Biochemist: This site on 30S ribosomal protein S6 from a Chloroflexota bacterium mixes aromatic rings and aliphatic side chains with charged groups. How can a nanobody cover the greasy parts while satisfying the polar ones?

The target is: MAQKIYKLCLIRGYTEAYYQLTEAEKKQLWERVGSAIDKAGAKMATPYYNCRWSNDQYLIFFTMEYPNIEAAMIDTAGVEEAQLFRYLVTETILGVEAATMPA

The starting nanobody, numbered sequentially like the target, is: QVQLVESGGGLVQAGGSLRLSCAASGFTSSILNIAWYRQAPGKEREWVAAIETLSGNTRYADSVKGRFTISRDNAKNTVYLQMNSLKPEDTAVYYCNVETFETPWRMDFYWGQGTQVTVSA

Structural biologist: Every structure and outcome here is computed, and none is confirmed by experiment. Initially, CDR1 and CDR2 sit near target Y14 and Y19, while CDR3 reaches target W30, I37 and Y48. Each step swaps binder residues in the best design so far.

Biochemist: L32 in CDR1 only grazes target Y14. Is L32M expected to enhance or reduce affinity?

Structural biologist: It is expected to enhance it, and is kept. M32 lightly touches target Y14, L59 and I60. Binder W47 gains target Q20, while binder R59 loses its salt bridge to target E16. Unbranched methionine may fit more easily, though such light contacts explain little.

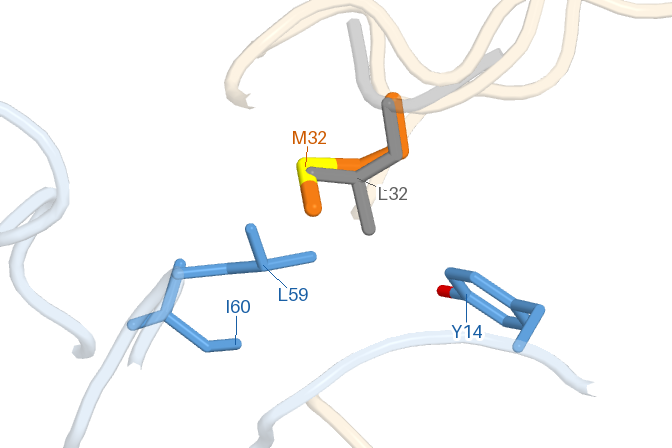
L32M is shown with the old side chain gray, the new one orange, and target Y14, L59 and I60 blue. In every panel, a dashed line is a polar contact in that particular model; some don't hold up in repeat predictions, and the text doesn't count them.

Biochemist: N33 in CDR1 contacts target Y14 and hydrogen-bonds to Y19, while S55 in CDR2 brushes target R52 and L59. What happens with N33F+S55L?

Structural biologist: Binding probably deteriorates sharply. No reliable pose emerges, so contacts cannot explain the result, and neither swap can be singled out.

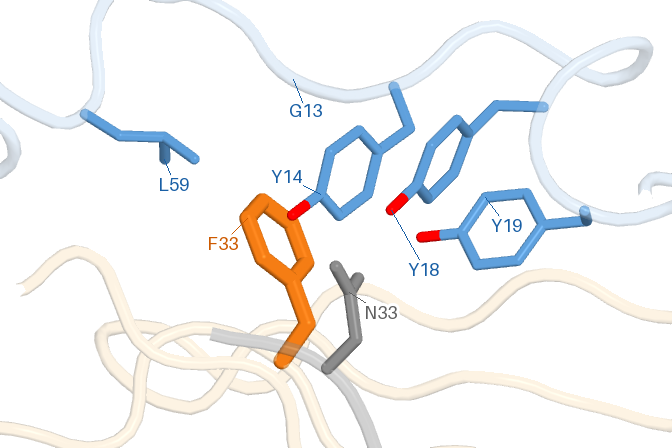
N33F is shown with target Y14, Y18 and Y19.

Biochemist: E52 in CDR2 hydrogen-bonds to the backbone of target Y14 and lies against L59. Does E52D help or hurt?

Structural biologist: It is predicted to hurt greatly. D52 holds no steady contact with the target. The charge is unchanged, so the likely problem is reach, aspartate being one methylene shorter.

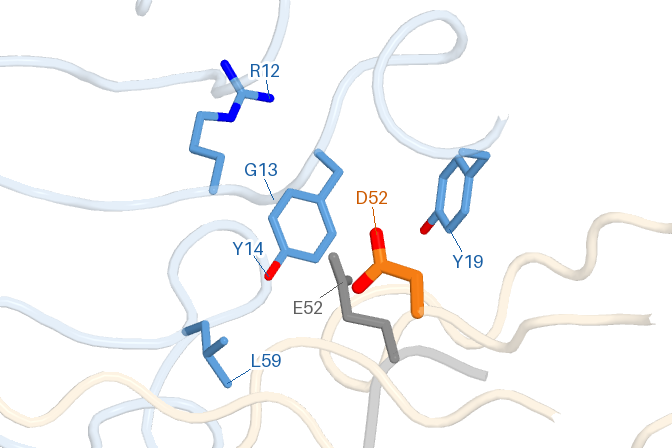
E52D is shown with target Y14, Y19 and L59.

Biochemist: In CDR3, P104 rests on target M44 and F62, and W105 on target V33 and I37. Does P104L+W105L hurt binding?

Structural biologist: No, it is predicted to help greatly, and both swaps carry forward. L104 contacts target I37, A42, K43, M44 and M64. L105 meets target I37 and F62, and its backbone hydrogen-bonds to Y48. Two leucines may follow this hydrophobic surface better than two rigid rings, though their separate shares are unknown.

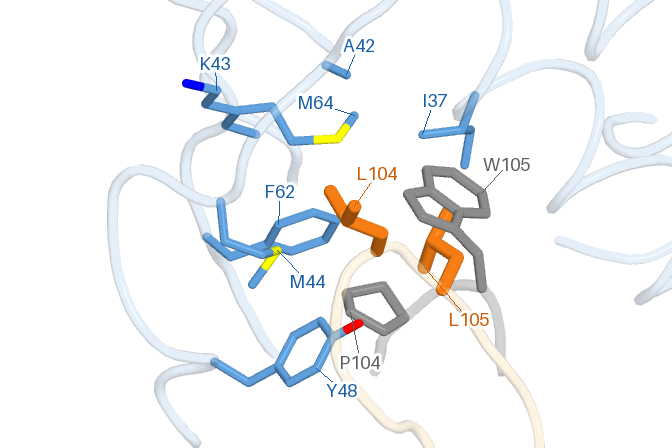
P104L+W105L is shown with target I37, M44, Y48 and F62.

Biochemist: T103 in CDR3 touches target M44. Would T103P help or hurt the interaction?

Structural biologist: Neither, really, by prediction, so threonine stays. P103 also touches target M44, suggesting that the hydroxyl is dispensable and the loop tolerates proline here.

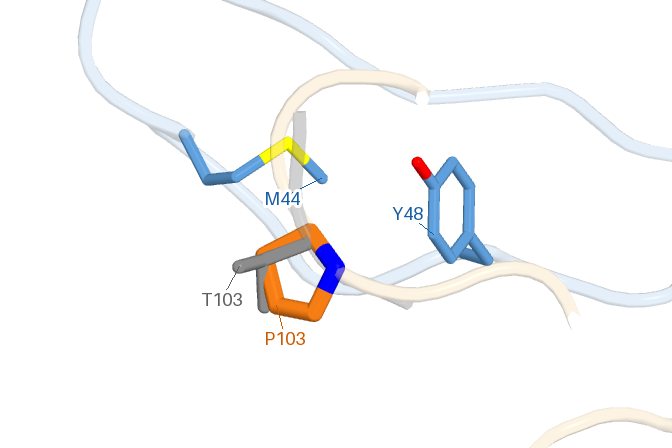
T103P is shown with target M44 and Y48.

Biochemist: In CDR3, L105 contacts target I37, F62 and Y48, while F109 covers target K26, K27 and W30. Should L105F+F109L raise or lower affinity?

Structural biologist: It is expected to lower it greatly. F105 reaches more hydrophobic residues, including target I11, L84 and L88, but it and binder E102 lose their backbone bonds to target Y48. L109 retains only target K26. A displaced loop, the missing ring at 109, or both could be responsible.

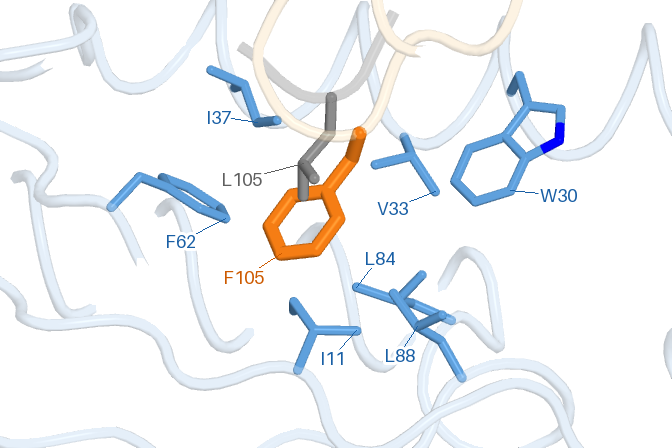
L105F is shown with target I11, V33, I37, F62, L84 and L88.

Biochemist: S55 in CDR2 only skims target R52 and L59. What happens when the binder carries S55G?

Structural biologist: Binding probably deteriorates. G55 skims the same residues, but binder E52 loses its packing and hydrogen bond with target Y14. Glycine may loosen the loop that positions the glutamate.

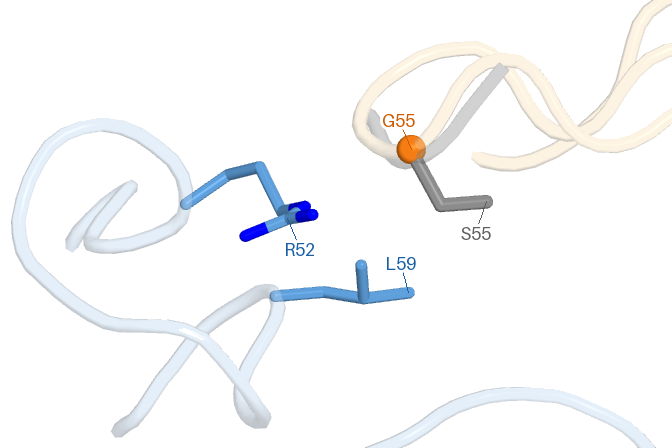
S55G is shown with target R52 and L59.

Biochemist: M32 in CDR1 now sits against target Y14 and I60. Does M32F help or hurt?

Structural biologist: It hurts, in the prediction. F32 adds target L59, but binder N33 loses packing against target Y19, and binder E52 and R59 each lose an interaction with target Y14. The rigid ring may unsettle its neighbours.

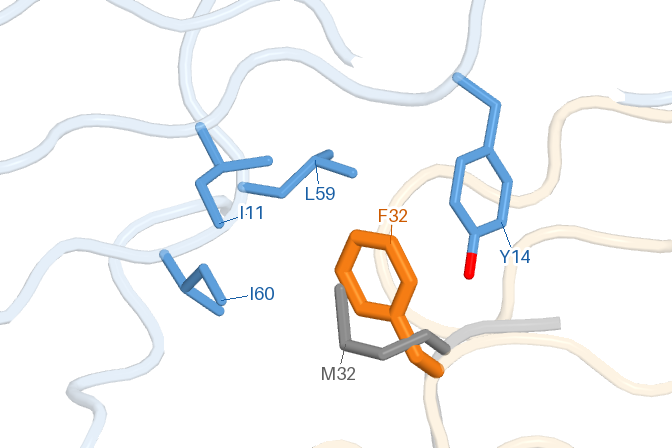
M32F is shown with target Y14, L59 and I60.

Biochemist: N33 in CDR1 lies against target Y14 and Y19, hydrogen-bonding to the latter. Does N33P hurt binding?

Structural biologist: Yes, predicted binding weakens. P33 keeps only target Y14, and binder I31 takes over from M32 against target Y14 and I60. Proline lacks the side-chain amide and probably reshapes the loop.

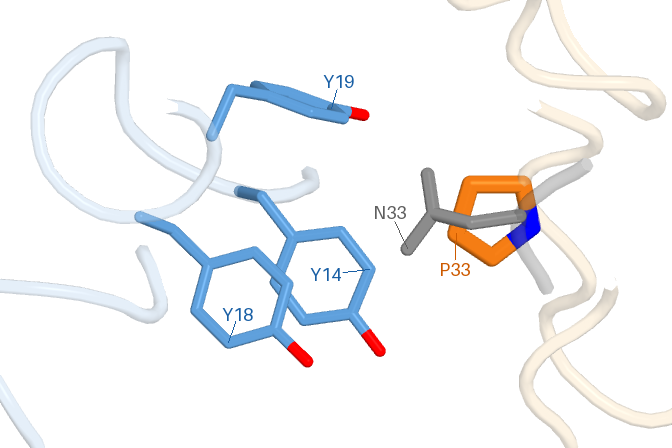
N33P is shown with target Y14, Y18 and Y19.

Biochemist: L54 in CDR2 contacts target N50 and L59. E99 in CDR3 hydrogen-bonds to target Y18 and forms a salt bridge with K26. Would L54F+E99I help or hurt?

Structural biologist: It would probably hurt badly. The modelled pose changes, putting F54 by target K27, Q28 and E31, and I99 by target D38. Removing the carboxylate may release a polar anchor, but neither swap is isolated.

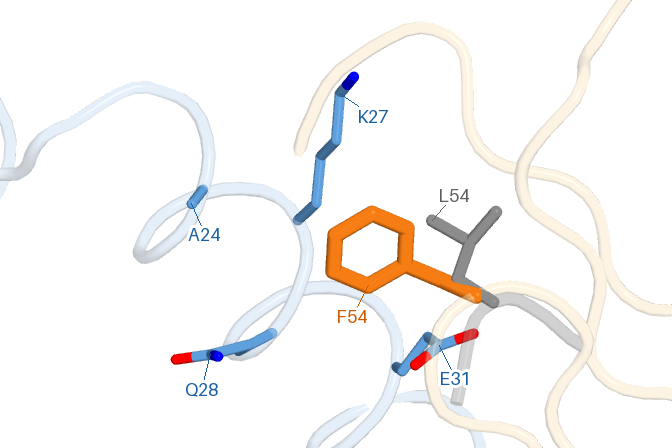
L54F is shown with target K27, Q28 and E31, the old binder laid onto the new pose.

Biochemist: E102 in CDR3 hydrogen-bonds through its backbone to target Y48. Is E102D expected to enhance or reduce affinity?

Structural biologist: It is expected to do neither, so glutamate stays. D102 keeps that bond, and binder L104 gains one to the same tyrosine. A backbone contact presumably depends little on side-chain length.

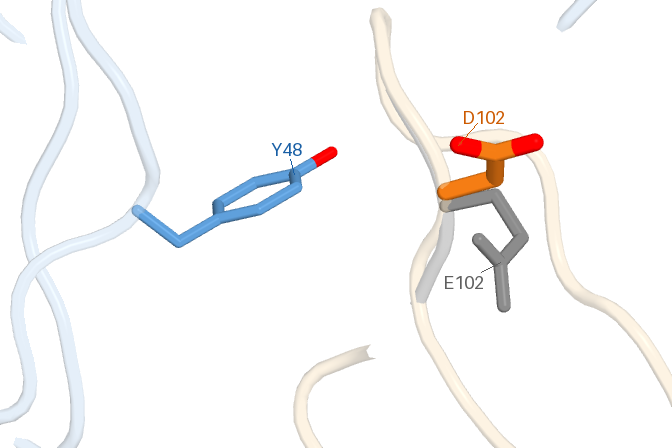
E102D is shown with target Y48.

Biochemist: Binder N33 touches target Y14 and bonds to Y19, which A50 in CDR2 also contacts. What happens with N33D+A50L?

Structural biologist: Binding probably deteriorates. D33 only grazes target Y14, Y18 and Y19. L50 still meets target Y19, but framework W47 loses it. The new charge, the added bulk, or both may disturb the fit around that ring.

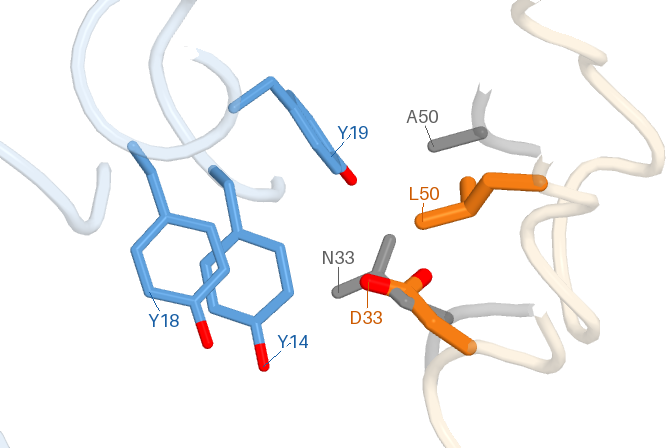
N33D+A50L is shown with target Y14, Y18 and Y19.

Biochemist: F101 in CDR3 contacts target I11, W30, Y48, I60 and L88. Does F101L help or hurt?

Structural biologist: It is predicted to help, and joins the best design so far. L101 keeps only target Y48, but binder L104 gains a backbone bond to that residue, binder L54 reaches target I60, and binder R106 meets target G34. The smaller side chain may let the loops settle better.

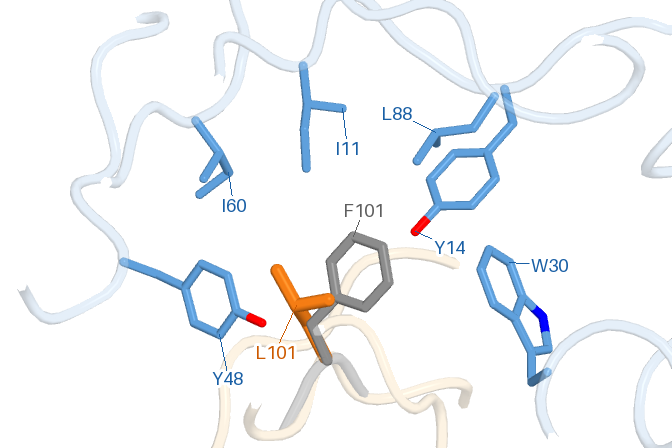
F101L is shown with target I11, W30, Y48, I60 and L88.

Biochemist: S30 in CDR1 makes only glancing contact with target I60. Does S30P hurt binding?

Structural biologist: Yes, the predicted loss is large. There is no dependable pose to explain it, though proline might force an unsuitable backbone shape on CDR1.

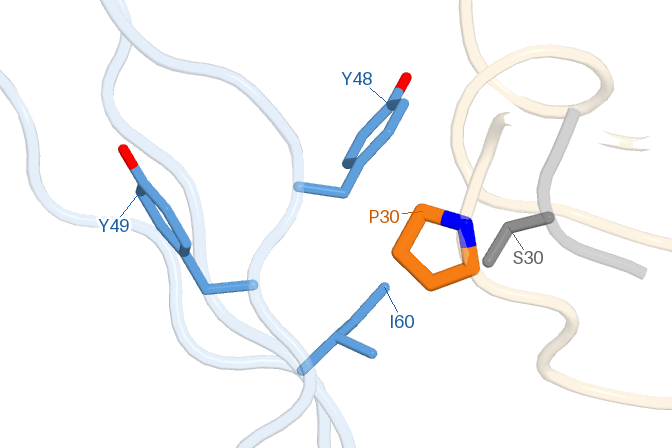
S30P is shown with target Y48, Y49 and I60.

Biochemist: L54 in CDR2 now covers target N50, L59 and I60, and L101 in CDR3 touches target Y48. Would L54W+L101M help or hurt?

Structural biologist: It would probably hurt greatly. W54 loses target N50, while M101 adds target I11 and I60. Binder E52 leaves target Y14 and bonds to Y19 instead. Tryptophan may crowd CDR2, but the methionine could also contribute.

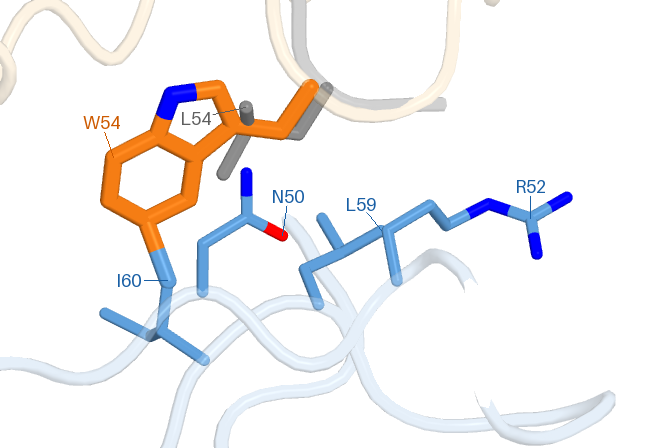
L54W is shown with target N50, R52, L59 and I60.

Biochemist: A50 in CDR2 rests against target Y19. Should A50G strengthen or weaken affinity?

Structural biologist: It is expected to weaken it. G50 has no lasting contact, binder W47 loses target Y19, and binder N33 and R59 lose interactions with target Y14. That one methyl group seems to support the surrounding cluster.

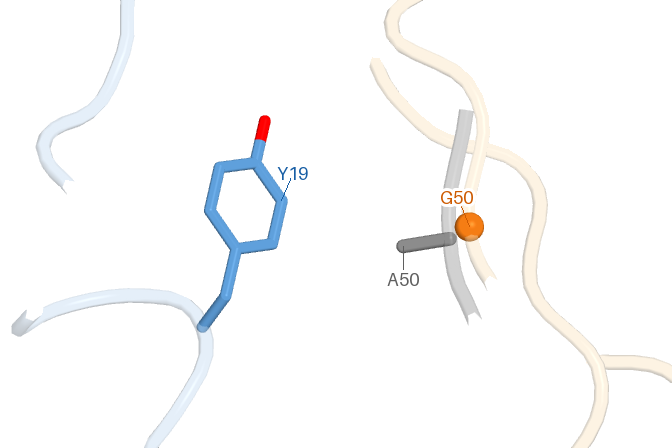
A50G is shown with target Y19.

Biochemist: R106 in CDR3 forms a salt bridge with target E31 and hydrogen-bonds to the backbone of G34. What happens with R106N?

Structural biologist: Binding probably deteriorates sharply. The binder adopts another pose, with N106 touching and hydrogen-bonding to target Y14. Asparagine lacks arginine's charge and length, which may be what holds CDR3 against the target helix.

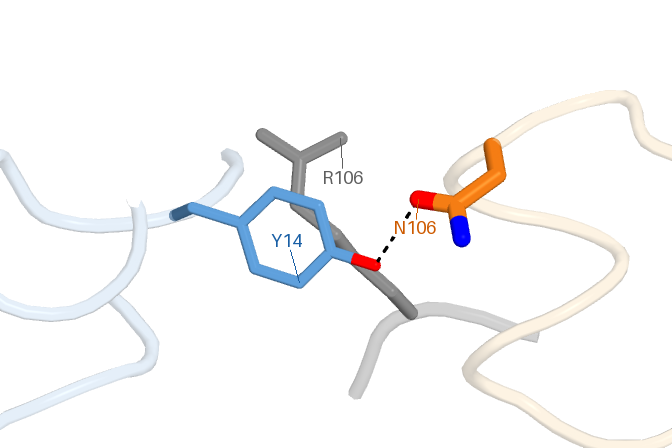
R106N is shown with target Y14, the old binder laid onto the new pose.

Biochemist: E52 in CDR2 contacts target Y14 and L59, bonding to the former's backbone. Does E52L help or hurt?

Structural biologist: It is predicted to hurt. L52 touches both residues but cannot make that bond. Hydrogen bonds from binder N33 to target Y19 and from binder R59 to target Y14 also vanish. Together with E52D, this suggests that both length and polarity matter.

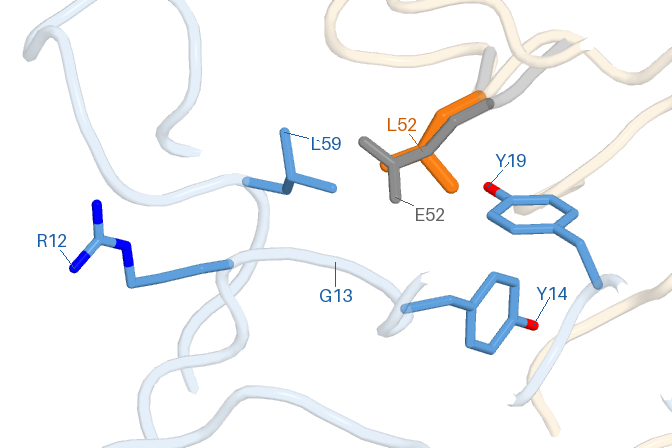
E52L is shown with target Y14, Y19 and L59.

Biochemist: Binder S55 brushes target R52 and L59, while binder L104 contacts target I37, K43 and M44 and bonds to Y48. Does S55M+L104Y hurt binding?

Structural biologist: Yes, predicted binding suffers greatly. Either larger side chain might fit poorly, but without a trustworthy pose the cause remains open.

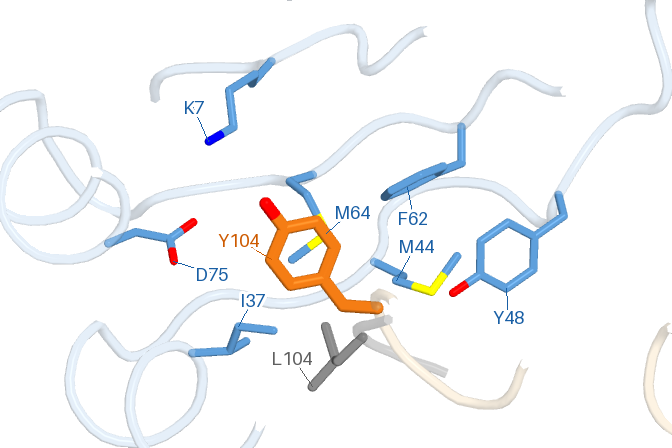
L104Y is shown with target I37, M44, Y48, F62 and M64.

Biochemist: Which design comes out best overall?

Structural biologist: The one carrying L32M+F101L+P104L+W105L. It is predicted to bind far better than the start, and its interface is modelled with confidence.

Its sequence is: QVQLVESGGGLVQAGGSLRLSCAASGFTSSIMNIAWYRQAPGKEREWVAAIETLSGNTRYADSVKGRFTISRDNAKNTVYLQMNSLKPEDTAVYYCNVETLETLLRMDFYWGQGTQVTVSA

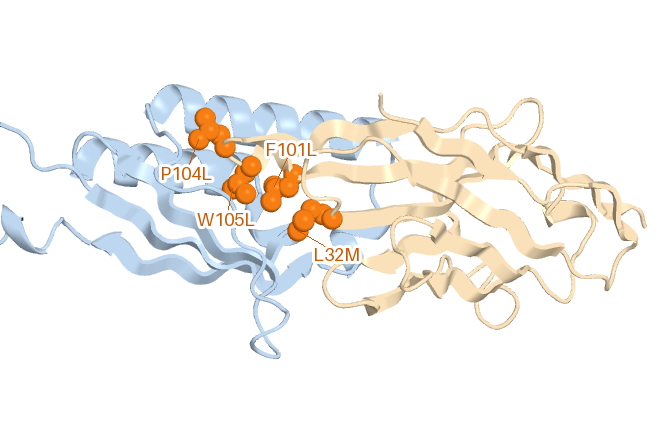
The final complex is shown with the target pale blue, the binder pale orange, and side chains that differ from the start as orange spheres.

Biochemist: So what does this target want from a binder?

Structural biologist: The predictions favor moderately sized aliphatic side chains in CDR3: leucine at 101 against target Y48, and the leucine pair at 104 and 105 over target I37, M44 and F62, with the loop's backbone bonded to Y48. In CDR1, they favor flexible methionine at 32, beside target Y14 and I60.

Around target Y14 and Y19, they favor a neutral amide at binder position 33, a methyl at 50 and a full-length glutamate at 52, with serine at 55 apparently supporting the loop. Arginine at 106 supplies a partner for target E31. Binder L54, E99 and F109 also look worth keeping, though that evidence comes from paired swaps.

They disfavor proline at 30 or 33, glycine at 50 or 55, and shorter side chains at 52 or 106. Every step that introduces an aromatic ring fares worse, although most include a second swap. On this surface, extra hydrophobic contact seems a poor trade when it costs the hydrogen bonds to target Y14 or Y48.